Mutating a minibinder against a bacterial DUF1488 protein

The target is a bacterial DUF1488 domain-containing protein.

Target sequence: MNQSIQFPDREEWDEAEKRVLFPAIVDGLLVECMISADVIIKRYGKAYCPLELFRQHRWDLEEEFETVILSGRDDKFGRYSLPSDCSANK

Starting binder sequence: SLELYLFVAALVSAHYRVLRAMAETAPDREVKQAVKLVVNYVYNEVKREFGLSEARLRRVAKSVGAYLRKRLQPIALEKRRRQRRRARRHQ

Predicted structure:
Amino acid sequence: MNQSIQFPDREEWDEAEKRVLFPAIVDGLLVECMISADVIIKRYGKAYCPLELFRQHRWDLEEEFETVILSGRDDKFGRYSLPSDCSANK
Amino acid sequence: SLELYLFVAALVSAHYRVLRAMAETAPDREVKQAVKLVVNYVYNEVKREFGLSEARLRRVAKSVGAYLRKRLQPIALEKRRRQRRRARRHQ
Repeated sequence: MNQSIQFPDREEWDEAEKRVLFPAIVDGLLVECMISADVIIKRYGKAYCPLELFRQHRWDLEEEFETVILSGRDDKFGRYSLPSDCSANK
Repeated sequence: SLELYLFVAALVSAHYRVLRAMAETAPDREVKQAVKLVVNYVYNEVKREFGLSEARLRRVAKSVGAYLRKRLQPIALEKRRRQRRRARRHQ
């Protein structure tokens, strides 16, 4: 792969939209990744805090987001999410 | 097949203890990169030995990566919790 993707070790909870936001650095440029609590809970089960569930599965989720980023499947604001989370125009 | 499974298990087992030791001591970025290198190594060895389709090779590599991340990430999380506890005690 020719594209450099790194994930800084930080994340935040977006209460308004019920999702986790976390950054990626793509060839030196900072972009935003998003994953809804609904997707996290459906994948990993039980009524734990979605943010903690994200932390526990983060490395695997990062691998999936690399695929999305390399495919160029961002939304109209340049943000990335999984195909199962929302319908992207890509 | 059973032969493929045993071959992959042997390669993964040979690297796992080093990866676990890394997860206990090294920064997460280094551990994640080491996992990618091991996955790529397994991909190439399976390709050499089994003549699988590209789709099957990618599925094997994906499964190995998922297995390693599932086993190693909890170790890295516990490392960070210990480091936070030590930082509090030395203040």

Every structure and binding outcome here comes from prediction, and none has been measured.

Step 1, K36Y/A76V, is predicted to diminish binding sharply. In the starting design, our baseline, Lys36 on binder helix 2 forms salt bridges with target Glu63 and Glu66, while Ala76 on binder helix 3 rests against target Trp59. The model cannot place the variant reliably. Tyrosine has no charge to offer the glutamates, a plausible cost, though the valine may contribute too.

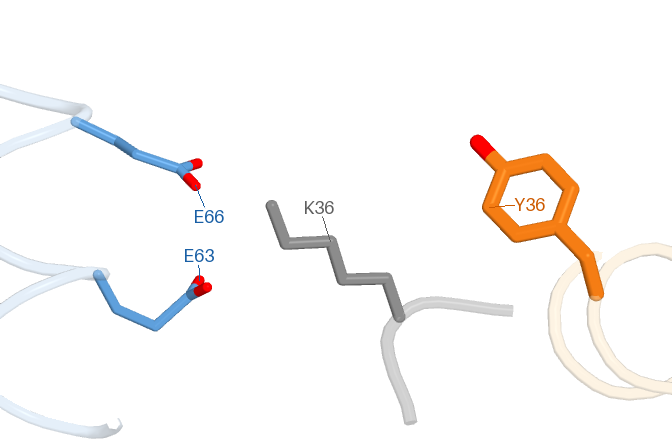
K36Y laid onto the baseline pose near target Glu63 and Glu66, with the old side chain gray, the new one orange and target residues blue. Dashes in these pictures mark polar contacts in a single prediction; only those that persist from model to model count as bonds in the text.

With Q73A/R80I in step 2, the modelled interaction gets weaker. On binder helix 3, Gln73 hydrogen bonds to the target backbone at Arg55, Arg58 and Trp59, and the binder's Arg80 pairs with Asp9 in a target loop. Neither alanine nor isoleucine can make such polar contacts, which may be why no dependable pose emerges.

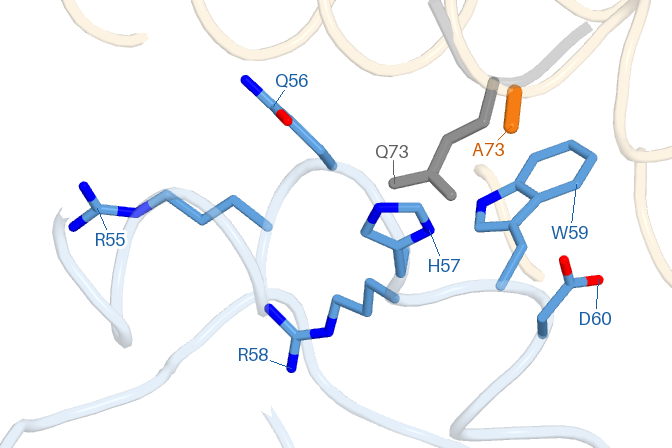
Q73A beside the target stretch from Arg55 to Asp60.

Step 3 brings D28L/K32F/R69Y, and the design is far less likely to bind, by the model. All three original binder residues lie against target Trp59; Lys32 also pairs with target Glu62, and Arg69 with target Asp60. The variant's placement is uncertain, but I infer that hydrophobic bulk is a poor substitute for side chains that both flank the tryptophan and reach an acid.

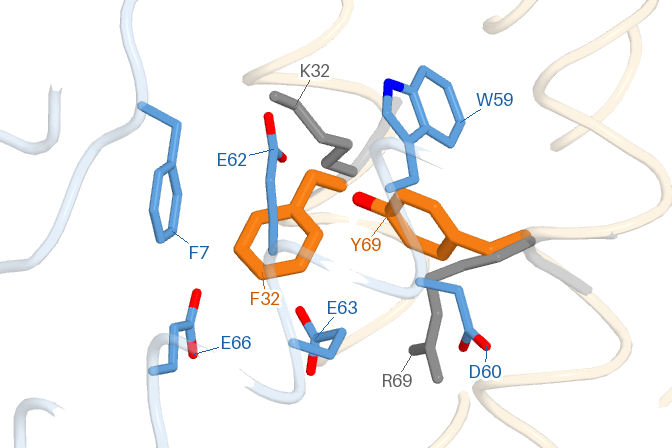
R69Y and K32F overlaid on the baseline pose, with target Trp59, Asp60, Glu62 and Glu63.

In step 4, D28Y/R80E leaves predicted binding about the same. Binder Asp28 sits close to the like charge of target Asp9, whereas Tyr28 lies against target Arg58, Trp59 and Glu62 and hydrogen bonds to the last. Binder Glu80, however, turns a salt bridge to Asp9 into a like-charge contact. The pose shifts, bringing binder Val35 and Leu72 onto Trp59 and Lys32 to target Glu66, while binder Lys36 and Gln73 lose some polar contacts. Gains and losses seem to cancel, and the starting design remains the baseline.

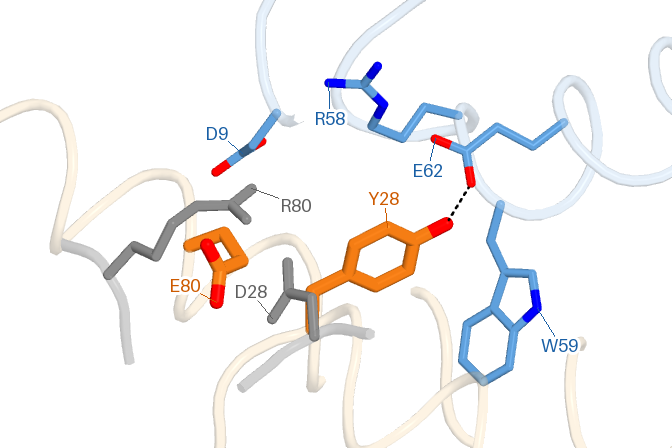
D28Y and R80E with target Asp9, Arg58, Trp59 and Glu62.

The step 5 variant, D28P/A76G/R80Y, is predicted to bind more weakly. It gives up the charge that binder Arg80 presents to target Asp9 and the methyl group that binder Ala76 sets against target Trp59. Glycine and proline can also unsettle helices, but with no trustworthy pose these possibilities cannot be separated.

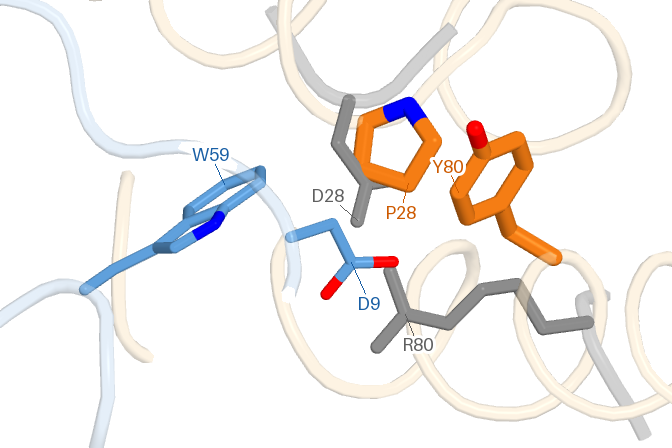
R80Y and D28P near target Asp9 and Trp59.

Step 6 is R69K/L72K, and the modelled interface deteriorates badly, leaving no well-defined complex. Binder Arg69 stretches across target Trp59, Asp60 and Glu63; lysine keeps its charge but lacks the flat guanidinium group. Binder Leu72 only grazes Trp59, yet lysine there puts a charge in place of a hydrophobic neighbour of the ring. Either mutation could be responsible.

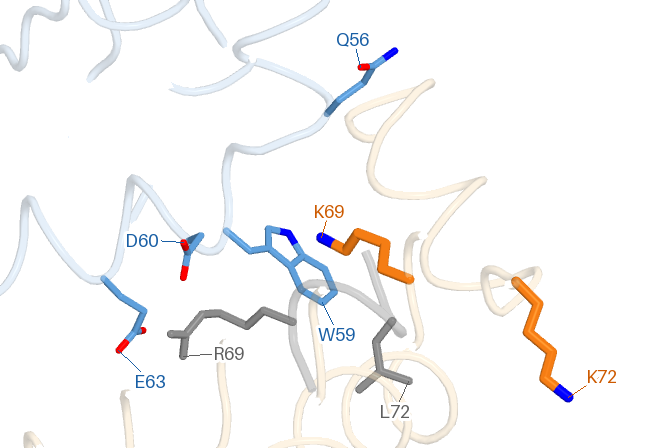
R69K and L72K superposed on the baseline pose, with target Gln56, Trp59, Asp60 and Glu63.

V18I/D28R/R29E, in step 7, is predicted to boost binding. Where binder Asp28 faced a like charge, Arg28 forms salt bridges with target Asp9 and Glu62 and hydrogen bonds to the backbone of target Phe7 and Pro8, although target Arg58 is close. Binder Arg29 hardly reached target Gln6; Glu29 rests on it and hydrogen bonds to the Phe7 backbone, despite nearby Glu62. Binder Ile18, on helix 1, makes no steady contact, like the valine before it.

Elsewhere, binder Arg80 gains a salt bridge to target Glu11 while nearing target Arg55 and Arg58, and binder Gln73 lets go of Arg58. The better charge match at position 28 is an attractive explanation, but no mutation is tested alone. All three carry forward into the new baseline.

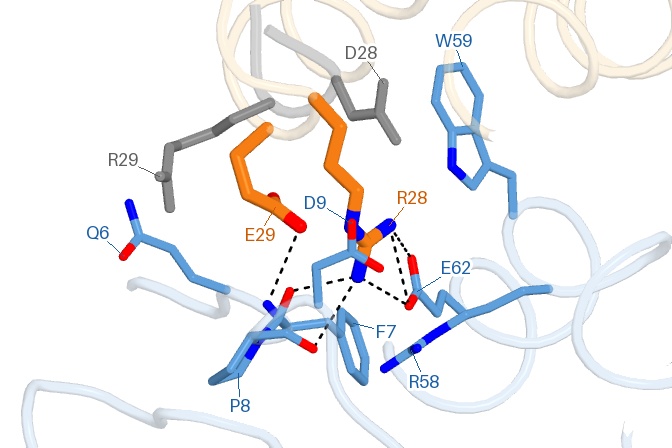
D28R and R29E with target Gln6 through Asp9, Arg58, Trp59 and Glu62.

Step 8 tries A55E/A66S/R80S, and the design is less likely to bind, by the model. Binder position 55 stays out of contact, and Ser66 turns a glancing touch on target Asp60 into a hydrogen bond. Binder Ser80 loses the arginine's bridges to target Asp9 and Glu11; nearby, binder Leu77 leaves target Arg55 and binder Arg81 leaves target Glu52. This end of helix 3 appears to loosen, outweighing the contacts gained by binder Ser66, Arg28 and Gln73.

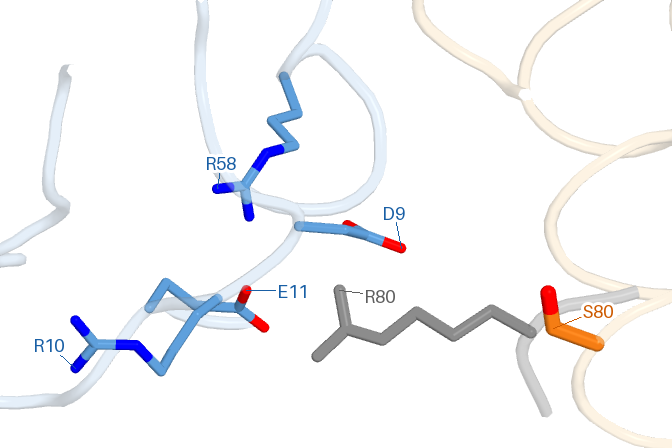
R80S with target Asp9, Arg10, Glu11 and Arg58.

For R28N/K36I in step 9, the modelled interaction gets much weaker, and the binder finds no convincing position. Both mutations strip positive charge from helix 2, where Arg28 pairs with target Asp9 and Glu62, and Lys36 with target Glu63 and Glu66. Losing those salt bridges is the likely cause.

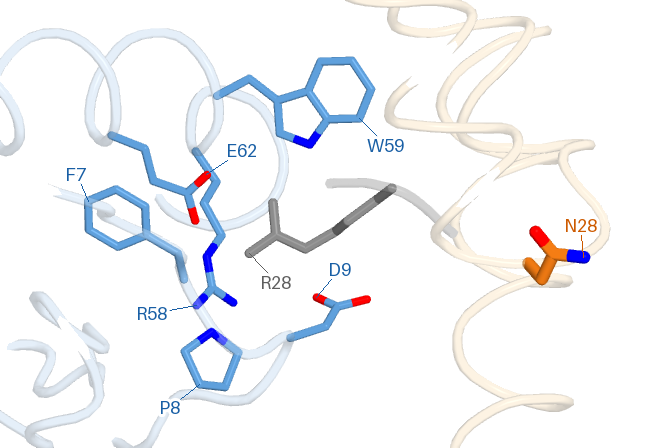
R28N placed on the baseline pose, with target Phe7, Pro8, Asp9 and Glu62.

Step 10, R28H/E29N/R69K, is predicted to diminish binding greatly. Histidine is shorter than arginine and mostly neutral, so it probably cannot span target Asp9 and Glu62, and binder Asn29 may lose the hold on the target's Phe7 backbone. There is no reliable structure to check this against. R69K appears again, as in step 6, but again in company.

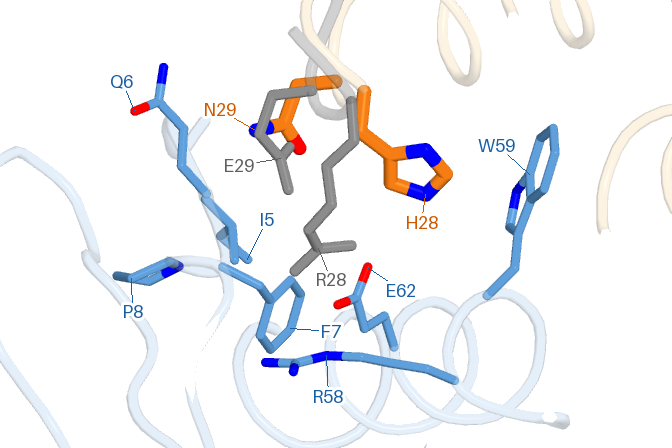
R28H and E29N near target Gln6, Phe7, Pro8 and Glu62.

With K36N/R80Y, the step 11 design is predicted to bind far more weakly. The mutations remove the binder's charges facing target Glu63 and Glu66 on one side of the site, and Asp9 and Glu11 on the other. The docking is uncertain, but neutral hydrogen-bonding groups seem unable to replace both charges at once.

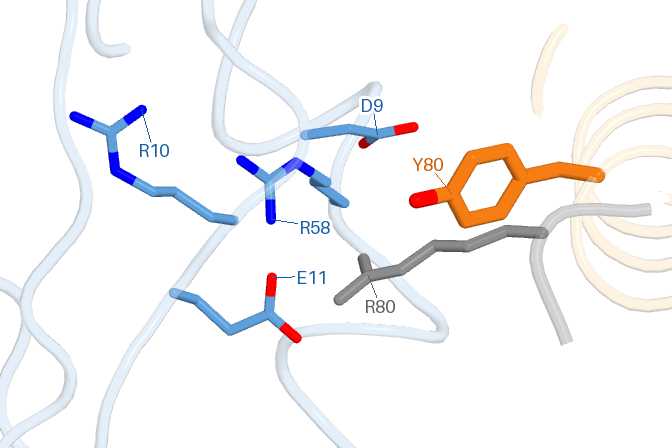
R80Y beside target Asp9, Arg10, Glu11 and Arg58.

Step 12 introduces R28D/E29D/K32I, and the modelled interface deteriorates severely, with no settled pose. Binder position 28 is once more an acid near target Asp9, and position 29 has less reach toward the target loop. Binder Ile32 cannot keep the lysine's bridge to target Glu62. Together they probably make helix 2 too negative for this surface.

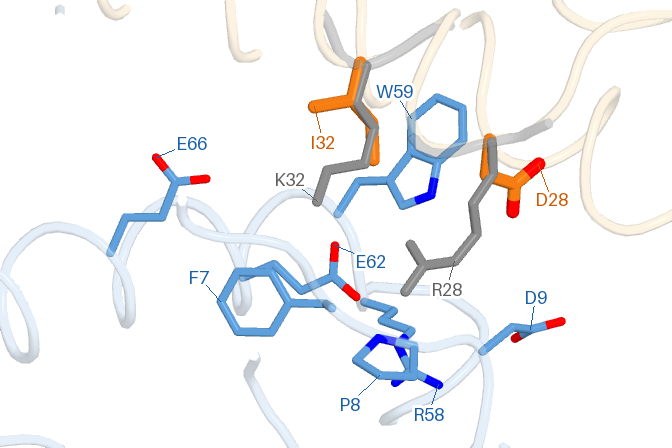
R28D and K32I with target Asp9, Trp59, Glu62 and Glu66.

R80E/R81E in step 13 makes the design much less likely to bind, by the model. Binder arginines that paired with target Asp9, Glu11 and Glu52 become acids, so repulsion is the natural reading, though no firm pose shows it. Step 4 accommodated R80E alongside Tyr28 with Arg81 intact, so the cost may depend on the second reversal or on the surrounding sequence.

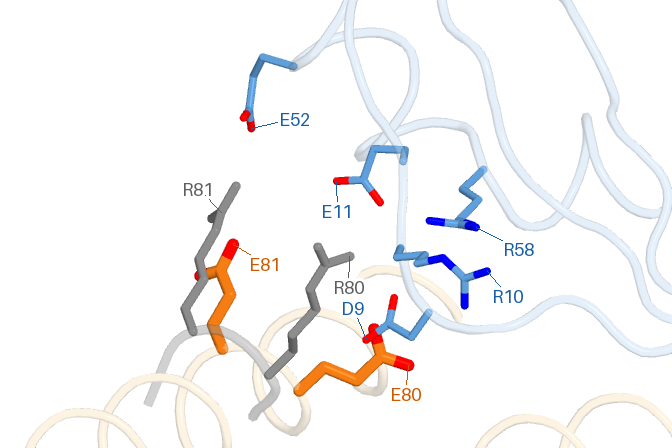
R80E and R81E with target Asp9, Glu11, Glu52 and Arg58.

In step 14, K32Q/R81E is predicted to diminish binding steeply. Binder Gln32 lacks the charge that paired lysine with target Glu62, and binder Glu81 would confront target Glu52 with another acid. The model cannot dock the variant with any certainty, perhaps because both contacting helices lose an anchor.

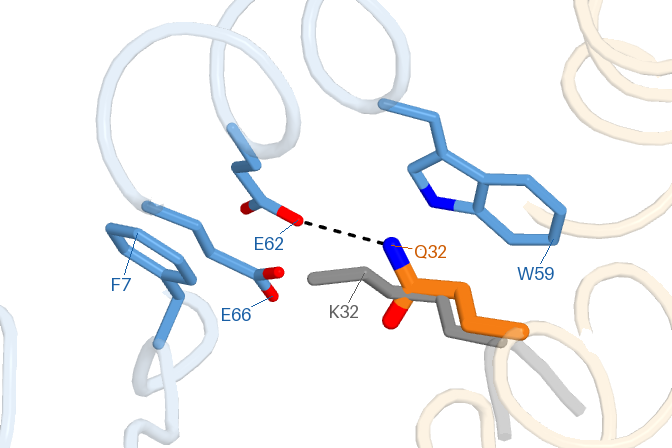
K32Q among target Phe7, Trp59, Glu62 and Glu66.

Step 15 makes K32H/Q73V, and the modelled interaction gets far weaker. Both original binder residues flank target Trp59. Histidine is unlikely to sustain the bridge to target Glu62, and valine's side chain cannot hydrogen bond to the target backbone at Arg55 and Trp59. Without a credible pose, I cannot say which matters more.

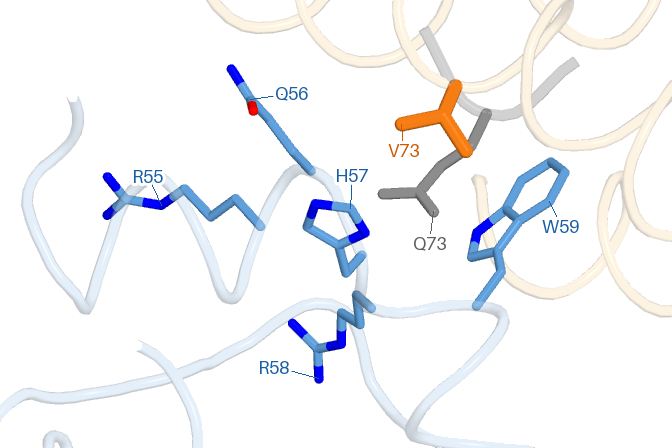
Q73V beside the target stretch from Arg55 to Trp59.

The step 16 design, R28F/A66K/R69N, is predicted to bind much more weakly and has no clear placement. Binder Phe28 offers none of the arginine's polar contacts with the target loop, and Asn69 is short and uncharged opposite target Asp60. Binder Lys66 adds a charge where alanine just brushed Asp60, but apparently does not compensate.

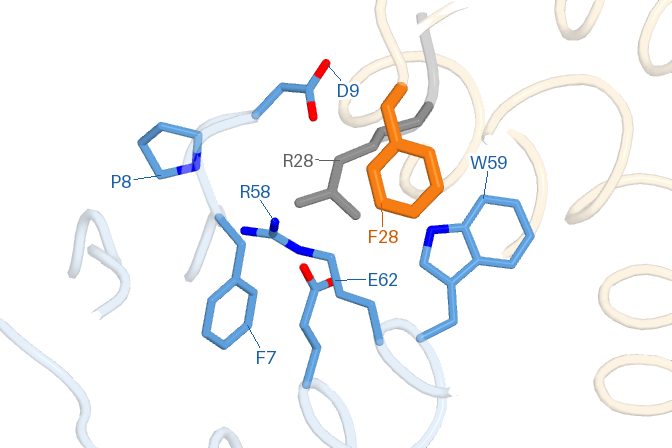
R28F with target Phe7, Pro8, Asp9, Trp59 and Glu62.

Under R69T/Q73M/R80Y in step 17, the modelled interface deteriorates markedly. Binder helix 3 loses the groups that bond to target Asp60, to the backbone around target Trp59, and to target Asp9 and Glu11. The bound geometry is unresolved, but a more hydrophobic face seems a poor trade for those specific contacts.

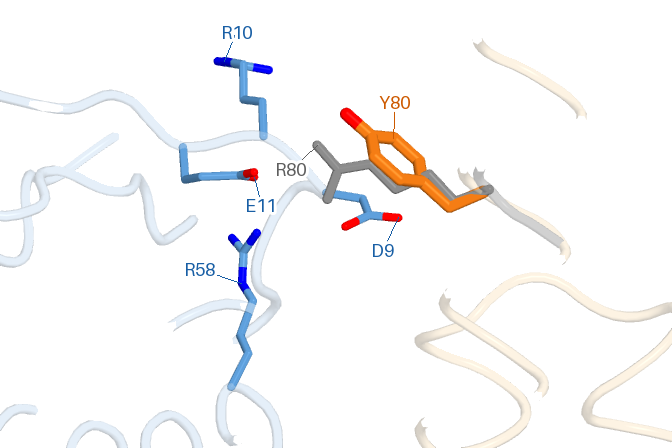
R80Y set onto the baseline pose, with target Asp9, Arg10, Glu11 and Arg58.

Step 18, S63A/A76L, is predicted to boost binding greatly. Binder Leu76 lies against target Trp59 as alanine did, but with a larger hydrophobic surface, and binder Val35 and Leu72 now close onto the ring too. Binder Arg28 gives up its bonds to target Phe7 and Asp9, while binder Glu29 no longer crowds target Glu62.

Fuller burial of the tryptophan is the likely gain, though Val35 and Leu72 also reached it in step 4 without net benefit. Binder position 63 makes no steady contact before or after, but alanine may stabilize helix 3, so the credit belongs to the pair. Both mutations are kept.

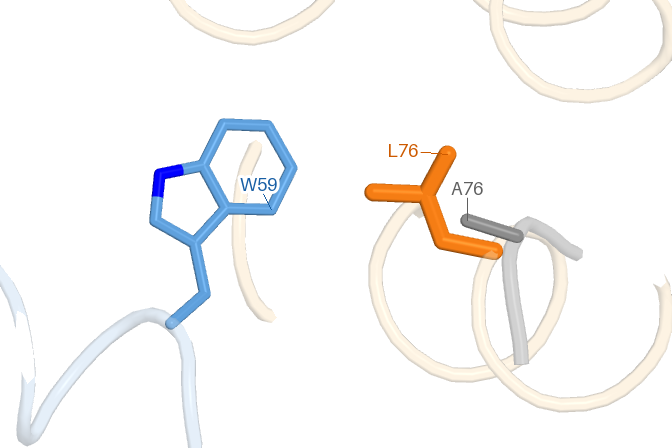
A76L against target Trp59.

The best design of the run is therefore V18I/D28R/R29E/S63A/A76L. Its interface is confidently modelled, and it is predicted to bind far more tightly than the starting design.

Final binder sequence: SLELYLFVAALVSAHYRILRAMAETAPREEVKQAVKLVVNYVYNEVKREFGLSEARLRRVAKAVGAYLRKRLQPILLEKRRRQRRRARRHQ

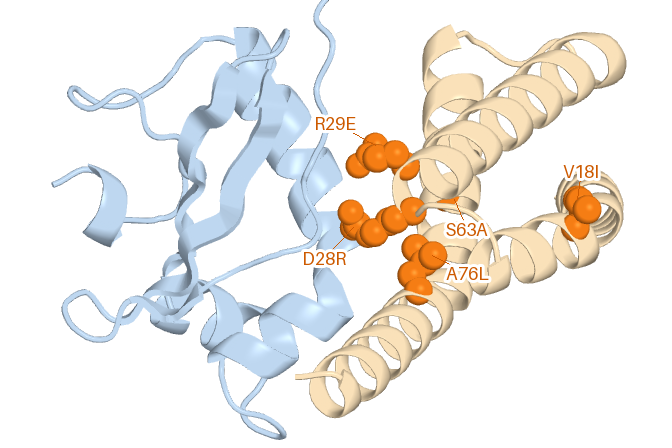
The whole final complex, with the target pale blue, the binder pale orange and side chains that differ from the start as orange spheres.

What the predictions favor against this target is a snug enclosure for its Trp59, surrounded by positive charges that meet its acids. On the binder, aliphatic Val35, Leu72 and Leu76 cover the ring, helped by Lys32, Arg69 and Gln73. Those last three seem to need both length and a polar tip: Lys32 for target Glu62, Arg69 for target Asp60, and Gln73 for the target backbone at Arg55.

Farther out, the favored binder sets Arg28 against target Glu62, Lys36 against target Glu66, Arg80 against target Asp9 and Glu11, and Arg81 against target Glu52. Binder Glu29 holds the target loop at Gln6 and Phe7, and binder Leu77 rests on target Arg55 and Gln56. Because mutations always came in groups, these individual roles are inferences. The predictions argue against trading the basic residues for neutral or acidic ones, even if one such combination broke even, against making position 73 hydrophobic, and against assuming that lysine can stand in for Arg69. They favor adding hydrophobic bulk beside the target's tryptophan where no polar contact has to be mutated away to make room.